# Reading a greasy groove with a charged rim

The chemical problem here is a mixed surface. The target is HscB, a co-chaperone that helps assemble iron-sulfur clusters, here from Neisseriales. Its site offers leucine, isoleucine and phenylalanine side chains, which want to be buried away from water, but lysines and arginines surround them. A binder has to satisfy both: greasy contacts in the middle, and acidic or hydrogen-bonding groups at the edge. Every structure and outcome that follows is a model's prediction, and none has been tested in the lab.

Target sequence: MDKLLKLNFFELFSIEPIFNINLEQIQNNMRELQKQYHPDKYSNQAIEVANQSLILSSYINEAYRTLASPLLRALYLLKLRGVEIDLVHETKFSHAFLLEQIEVREAIDEARDNQDFDQLLAIENKLQAKEQKLVQQVDELFTNDKLELIIEPIKQLSFYVKLQQLVASSIAEI

Starting binder, an 81-residue minibinder: SPDIGDYPLVDYFLADDPEEKEEILEELFEILFGDDEDFDEETFEEIYEEVLSVFDDPSLREYVEEIFEDLYELFKEKRGR

This is the structural model for those sequences.
């Protein structure tokens, strides 16, 4: 158990540290690790061993959550390569991008206030398409080792993820 | 020349929770005024006009003006008034 906690998330699942991964394989590997190290199997052991099984189970879940999200996966890969994302770093977005973010936020708020479920779903679908496009761009940049160009697309992706969370929250409120 | 930073600007517009908005507003304040112990209204106004001058689009200028209204309230609080 202690040696597994020293592995990075890709090593934990026995996969290559690349952006384009097989999510079905990771899900299967997570299930096998949880099956082997589930805290219930160690509840009657010495307290130190039982506590380690809880810590390891939490670590396995964090690893899966991180690798299953394209945004979190990209940030984690950059961290492994020694690239830090500075949210305060001056990255200039086009005025068109800035306006789009503001206008989409206002459209979500208006649809929520009017309880317009169909409009919220339409916004959600458009945001999913935008997110998928950026994920493909991030994948290409990792594949071609263009890490100097990757920060801006990742920052843009983070904002579409935030808008997706807002629209999902707004749908749940209705 | 002070720079509000595009990332915190968008982050502020997208925040839904008043507590989250307040946290981002404090960050923006620190970016613009953080180590300046000379907190007077003239300095605030100069920084506001410099930041606003970056944006030609009327809609973007309106949103920047809204943020600076909130920054001004925070400025007054920090002066103890």
């Amino acid at each position: 158990m202690d040696k597994l906690l020293k592995l990075n998330f890709f090593e934990l699942f026995s996969i290559e540290p690349i952006f384009n991964i097989n999510l079905e394989q990771i899900q299967n590997n997570m299930r096998e690790l949880q099956k082997q190290y589930h805290p219930d199997k160690y509840s009657n052991q010495a307290i130190e061993v039982a506590n380690q099984s809880l810590i390891l189970s939490s670590y396995i879940n964090e690893a899966y959550r991180t690798l299953a999200s394209p945004l979190l996966r990209a940030l984690y890969l950059l961290k492994l390569r020694g690239v830090e994302i500075d949210l305060v770093h001056e990255t200039k977005f086009s005025h068109a991008f800035l306006l789009e973010q503001i206008e989409v936020r206002e459209a979500i708020d208006e649809a929520r206030d009017n309880q317009d479920f169909d409009q919220l779903l339409a916004i959600e679908n458009k945001l999913q398409a935008k997110e998928q496009k950026l994920v493909q761009q991030v994948d290409e940049l990792f594949t071609n080792d263009k890490l100097e160009l990757i920060i801006e697309p990742i920052k843009q992706l983070s904002f579409y993820v935030k808008l997706q969370q807002l629209v999902a929250s707004s749908i749940a409120e209705i | 020349s002070p720079d509000i930073g595009d990332y915190p600007l968008v982050d502020y517009f997208l925040a839904d929770d008043p507590e989250e908005k307040e946290e981002i507003l404090e960050e923006l304040f620190e970016i613009l005024f953080g180590d300046d112990e000379d907190f007077d209204e003239e300095t605030f106004e100069e920084i506001y006009e410099e930041v606003l001058s970056v944006f030609d689009d009327p809609s973007l200028r309106e949103y920047v003006e809204e943020i600076f209204e909130d920054l001004y309230e925070l400025f007054k609080e920090k002066r103890g008034r």

On the target, a loop from L87 to F93 leads into a helix carrying L98, L99, Q101, I102, R105 and E106. A second helix supplies K155, S158, F159, K162 and L163. The binder lays its helix 1 between them, with D11 pairing with the target's K162 and D16 with R105 and R112. Its helix 4 covers the L99 and I102 side. This design is our first baseline.

## 1. F13I

The first mutation is in binder helix 1. F13 rests against the target's I102, while its backbone hydrogen-bonds to R105.

On this prediction, F13I would make binding far stronger, and the candidate becomes the baseline. I13 keeps the backbone bond and now touches Q101, I102 and R105. Nearby, the binder's Y7 and V10 both gain contact with the target's F93, though D6 loses L98. A likely reason is size: the smaller isoleucine may let the helix settle closer.

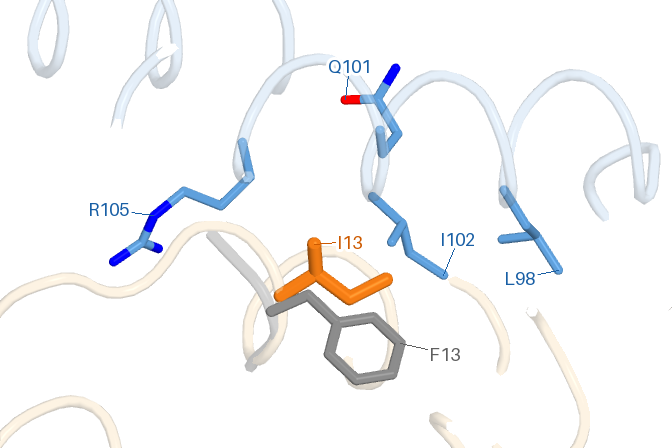
F13I beside the target's L98, Q101, I102 and R105, with the old side chain in gray, the new one in orange and the target in blue. In every panel, a dashed line is a polar contact in that particular model; the text goes by what most predictions agree on, which may be fewer bonds.

## 2. D3Y

D3 sits in the loop before helix 1, where its negative charge forms a salt bridge with the target's K92. The mutation puts a tyrosine there.

Annotation for the binder: D3Y is predicted to make it bind the target worse. The baseline stays. Y3 still touches K92, but it carries no charge to pair with the lysine, which probably costs more than the ring's extra surface returns.

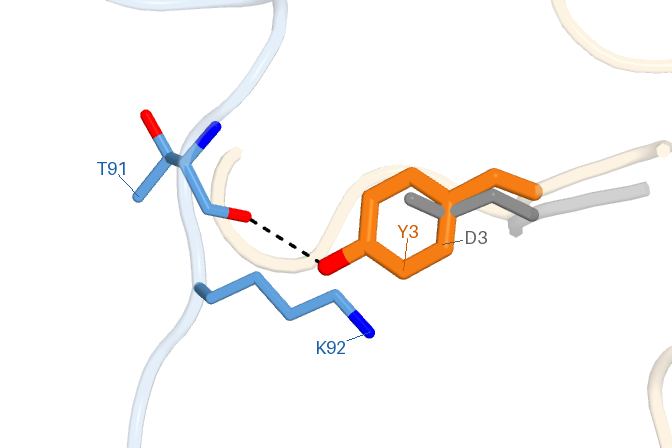
D3Y near the target's T91 and K92.

## 3. D6Q

D6, early in helix 1, touches T91, K92 and F93 on the target, and its side chain hydrogen-bonds to the backbone of F93. Glutamine is one carbon longer and neutral.

With D6Q introduced, the predicted affinity of the binder for the target holds about steady, and the baseline stays. Q6 keeps the hydrogen bond and the K92 contact. The binder's D3 shifts too, giving up its salt bridge with K92 for a hydrogen bond to the backbone of E90. These gains and losses may roughly cancel.

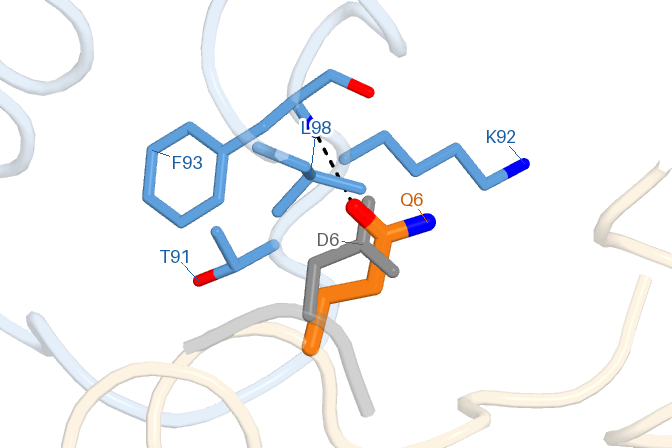
D6Q with the target's T91, K92, F93 and L98.

## 4. D57E

D57 lies in the loop before helix 4, against the target's L99. Glutamate keeps the negative charge and adds length.

If D57E is applied to the binder, predicted binding will stay about flat, so the baseline stands. E57 still touches L99, although the binder's L60 loses its own contact there. Keeping the same charge is the likely reason so little changes.

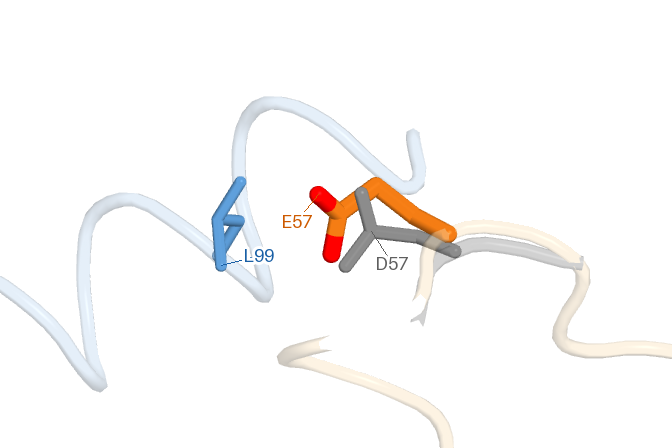
D57E beside the target's L99.

## 5. V10I with Y63Q

This candidate carries two mutations. V10, in helix 1, sits among F93, Q101 and F159 of the target. Y63, in helix 4, covers I102.

With V10I and Y63Q, this binder is predicted to grip the target far worse, and we keep the baseline. The model can't place the binder with confidence, so there are no new contacts to interpret. Isoleucine adds bulk at a crowded spot and glutamine removes an aromatic ring. Either could hurt, and the pair doesn't tell us which does.

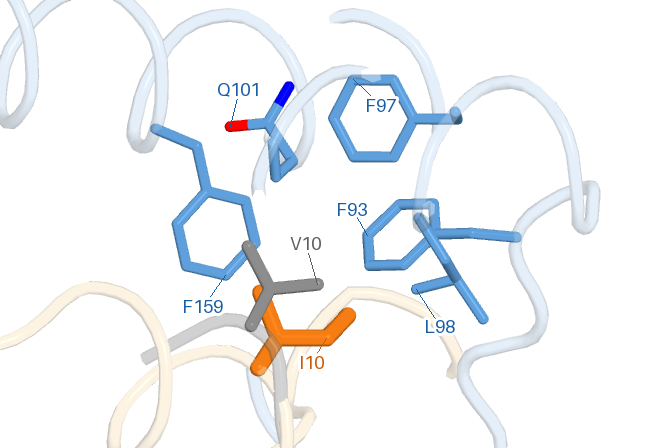
V10I laid onto the earlier design's pose, with the target's F93, F97, L98, Q101 and F159.

## 6. Y7K with D56W

Y7 is the busiest residue of helix 1. It touches L87, V88, T91, F93, K155 and F159 on the target and hydrogen-bonds to S158. D56, in the loop before helix 4, only grazes H95. They become lysine and tryptophan.

On this prediction, Y7K and D56W together would make binding far weaker. The baseline is unchanged, and the binder again has no reliable placement. Lysine gives up the aromatic ring and brings positive charge near K155, a plausible problem, but D56W arrives with it and may share the blame.

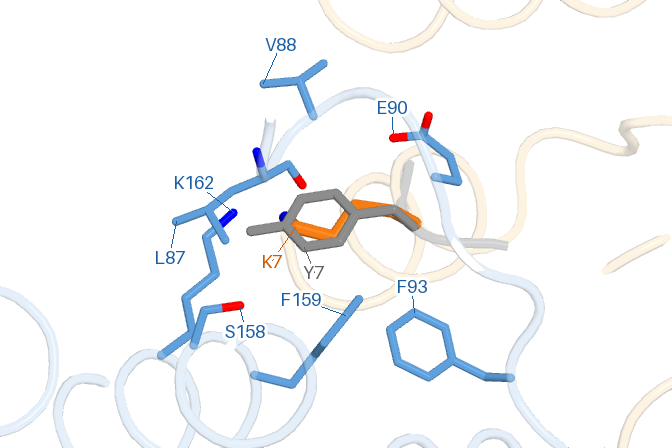
Y7K with the target's L87, V88, E90, F93, S158, F159 and K162.

## 7. Y7F

Now position 7 changes by itself. Phenylalanine keeps tyrosine's ring and drops its hydroxyl, so the ring could still meet L87, V88 and F159, but the side chain can no longer hydrogen-bond to S158.

Annotation for the binder: Y7F is predicted to make it bind the target far worse, and the baseline holds. No trustworthy pose emerges. Since only the hydroxyl is gone, its hydrogen bond is the natural suspect.

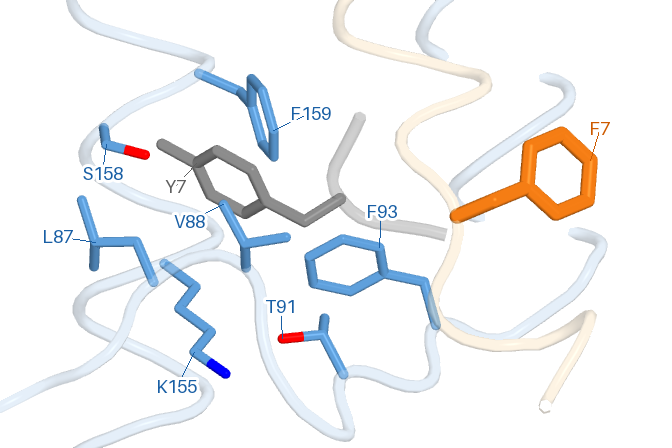
Y7F laid onto the earlier design's pose, with the target's L87, V88, T91, F93, K155, S158 and F159.

## 8. E27D

E27, on helix 2, makes only slight contact with the target's V88. Aspartate has the same charge on a shorter side chain.

With E27D introduced, the predicted affinity of the binder for the target falls, and the baseline stays. D27 has no lasting contact, perhaps because it is too short. Elsewhere on the binder, Y7 loses F93, I13 loses Q101 and F55 loses H95. The local change alone doesn't explain those losses.

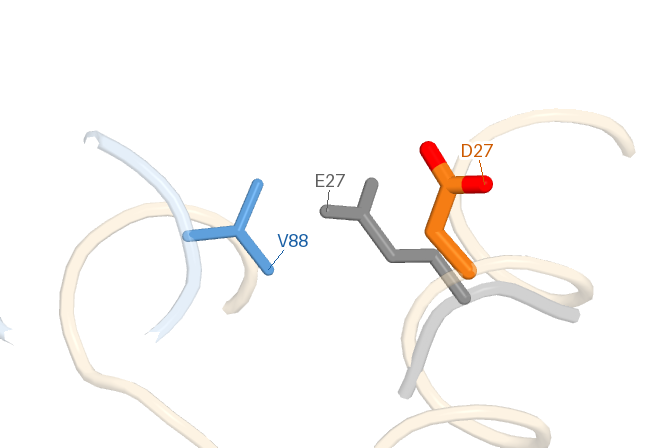
E27D near the target's V88.

## 9. Y7W with S59A

Y7 takes tryptophan, a larger aromatic, in place of the ring that meets F159 and the hydroxyl that reaches S158. S59, at the start of helix 4, brushes the target's L99 and becomes alanine.

If Y7W and S59A are applied together, predicted binding will go down, and the baseline remains. W7 finds no stable contact, while A59 still only grazes L99. The binder's D6 also loses K92 and F93. Tryptophan may be too bulky for the space tyrosine fills, though the paired mutation leaves that unproven.

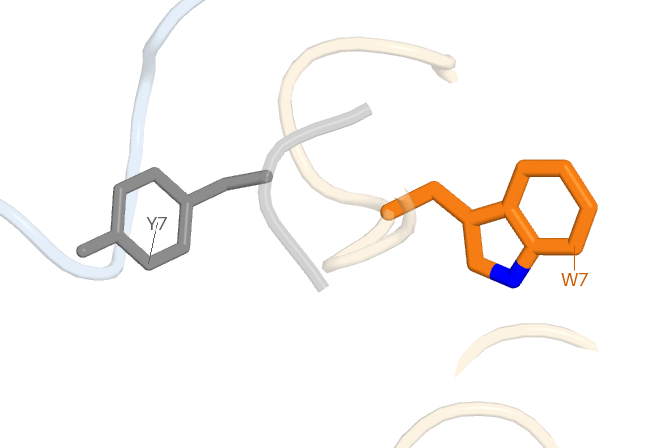
Y7W with the old binder laid onto the new pose, where no target residue is close enough to be drawn.

## 10. L9I

L9, in helix 1, lies at the margin of the interface, just reaching the target's L98. Isoleucine is equally greasy but branches closer to the backbone.

With L9I, this binder is predicted to grip the target far worse, and the baseline stays. I9 loses its slight contact, V10 loses F93 and I13 loses Q101, yet D6 gains L98 and Y63 gains a hydrogen bond to E106. Such mixed changes don't account for so large a drop.

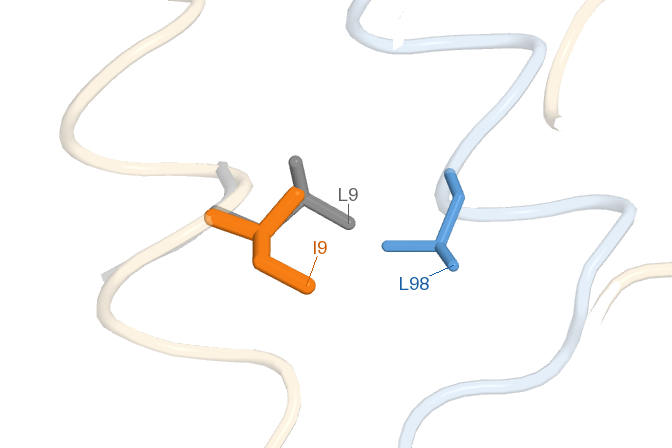
L9I near the target's L98.

## 11. L14M

L14, near the end of helix 1, touches F159 and L163 on the target, and its backbone hydrogen-bonds to R105. Methionine is also greasy, but longer and more flexible.

On this prediction, L14M would make binding far weaker, leaving the baseline in place. M14 keeps L163 and the backbone bond and picks up Q101, but it loses F159. Swapping a greasy contact for a polar one may be part of the cost.

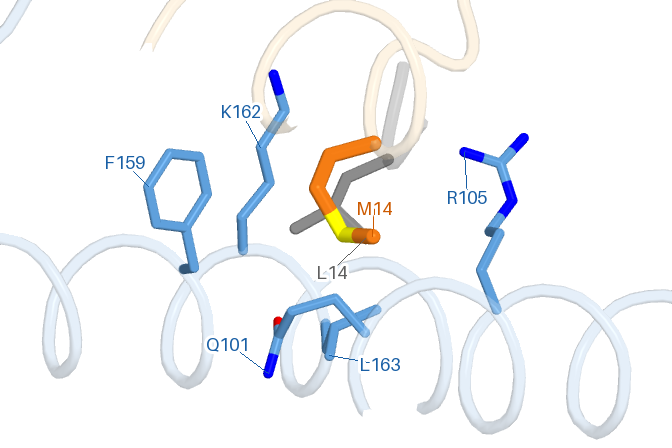
L14M among the target's Q101, R105, F159, K162 and L163.

## 12. V10T

Back at V10, beside the target's F93, Q101 and F159, threonine has nearly valine's size and shape, with a hydroxyl replacing one methyl.

Annotation for the binder: V10T is predicted to make it bind the target far worse. The baseline stands, and the model offers no dependable pose. With size almost constant, the likely culprit is polarity placed between two phenylalanines.

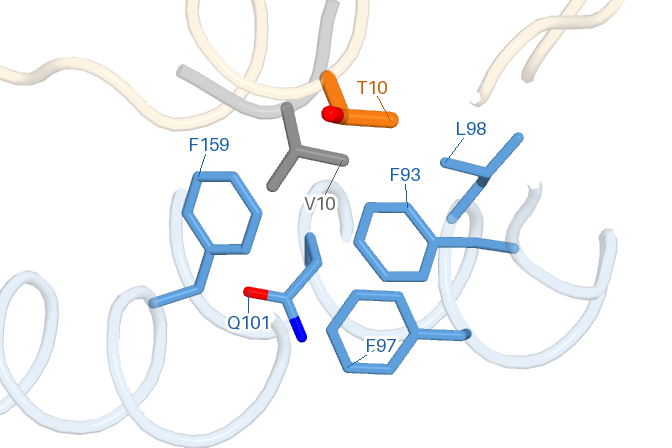
V10T laid onto the earlier design's pose, with the target's F93, F97, L98, Q101 and F159.

## 13. D57K

D57 meets the target's L99, and this mutation reverses its charge.

With D57K introduced, the predicted affinity of the binder for the target falls far, and the baseline is kept. The binder's placement is no longer confident. The charge reversal is the obvious suspect, given how little D57E changes, but D57 has no salt bridge that would show why.

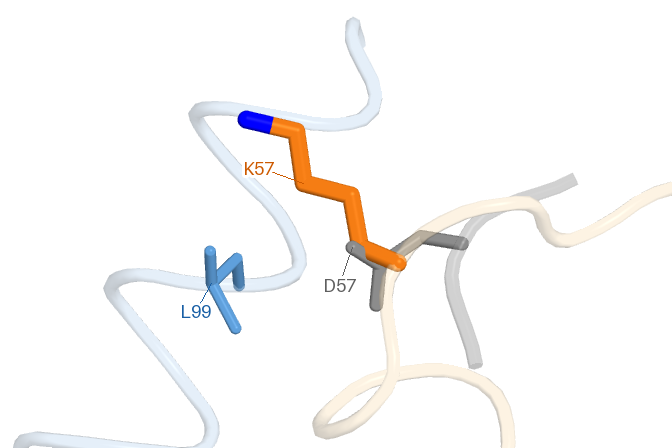
D57K beside the target's L99.

## 14. D6Q with L60I

D6Q returns, now with L60I. D6 holds the backbone of F93, while L60, in helix 4, touches H95, L98 and L99 on the target.

If D6Q and L60I are applied to the binder, predicted binding will go up, and this candidate becomes the baseline. Q6 keeps its hydrogen bond, and D3 again trades K92 for the backbone of E90. I60 leaves H95 and reaches I102, a greasier neighbor. Because D6Q alone changes little, L60I probably matters here, either by itself or in combination with Q6.

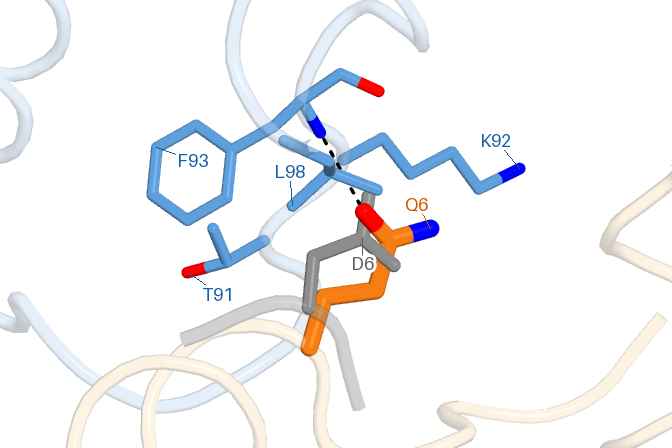
D6Q with the target's T91, K92, F93 and L98.

## 15. Y7F

The same mutation as before meets the new baseline, in which Y7 still hydrogen-bonds to S158 and sits against F93, K155 and F159.

With Y7F, this binder is predicted to grip the target far worse, so the baseline stays. F7 has no lasting contact, D3 loses E90 and Q6 loses K92, while L9 gains L98. The missing hydroxyl is again the simplest explanation.

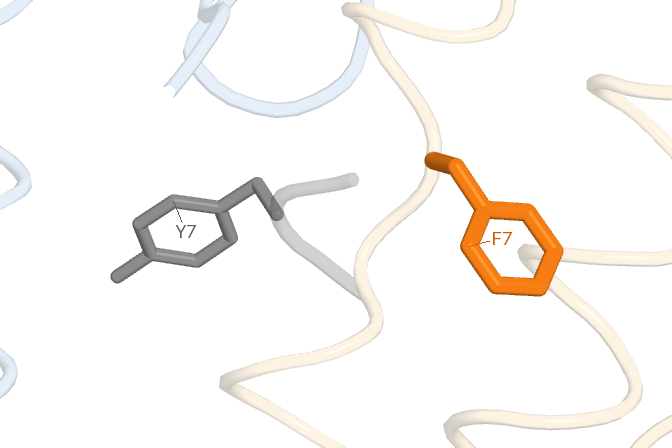
Y7F with the old binder laid onto the new pose, where no target residue is close enough to be drawn.

## 16. S59K

S59, at the start of helix 4, now only skims the target's I102. Lysine is far longer and positively charged.

On this prediction, S59K would make binding stronger, and the candidate becomes the baseline. K59 touches L99, I102 and E106, and forms a salt bridge with E106. Opposite charges and longer reach plausibly explain the gain.

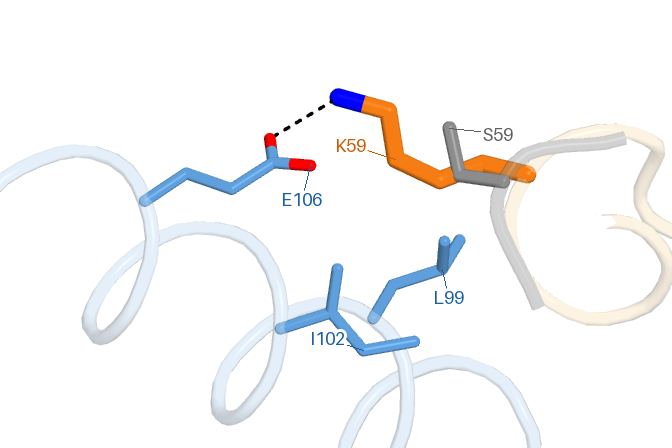
S59K with the target's L99, I102 and E106.

## The design that comes out ahead

The overall best is this last candidate, carrying F13I, D6Q, L60I and S59K. It is predicted to bind far better than the starting design.

Final binder: SPDIGQYPLVDYILADDPEEKEEILEELFEILFGDDEDFDEETFEEIYEEVLSVFDDPKIREYVEEIFEDLYELFKEKRGR

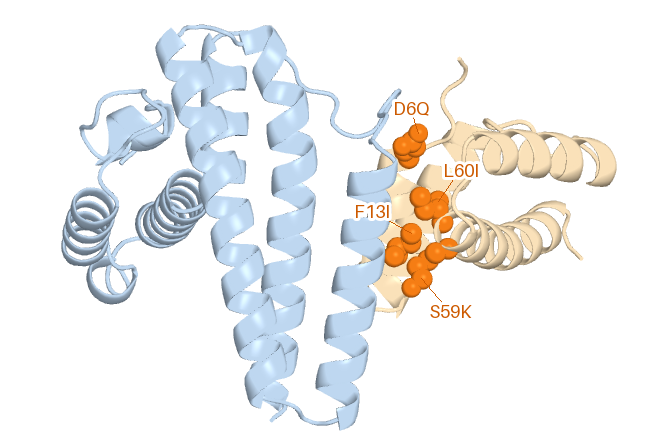
The whole final complex, with the target in pale blue, the binder in pale orange and the side chains that differ from the start as orange spheres.

## What this target wants from a binder

The predictions favor a helix 1 that fits snugly. Position 7 wants tyrosine, whose ring meets L87, F93 and F159 while it hydrogen-bonds to S158. Phenylalanine fails on two baselines, and lysine and tryptophan fail in company with other mutations. Position 10 wants valine: threonine fails alone, and isoleucine fails alongside Y63Q. Position 13 prefers isoleucine to phenylalanine against I102, and position 14 prefers leucine to methionine. Position 9 also favors leucine, for reasons the contacts don't reveal.

At the rim, charge should answer charge. An acid at position 3 suits the stretch around K92 and E90 better than tyrosine does, and position 6 needs a side chain that can hydrogen-bond to the backbone of F93, whether aspartate or glutamine. D11 and D16 pair with K162, R105 and R112, though no mutation tests them. Position 57 accepts either acid but not lysine, and position 27 favors glutamate over the shorter aspartate.

Helix 4 is where a positive charge helps: lysine at 59 answers E106, the acid in a mostly basic neighborhood. Isoleucine at 60 looks favorable against L98 and I102, though it is tested only together with D6Q.

What to avoid, then, is polarity beside F93 and F159, loss of the tyrosine hydroxyl at position 7, and the assumption that a similar greasy side chain will fit just as well.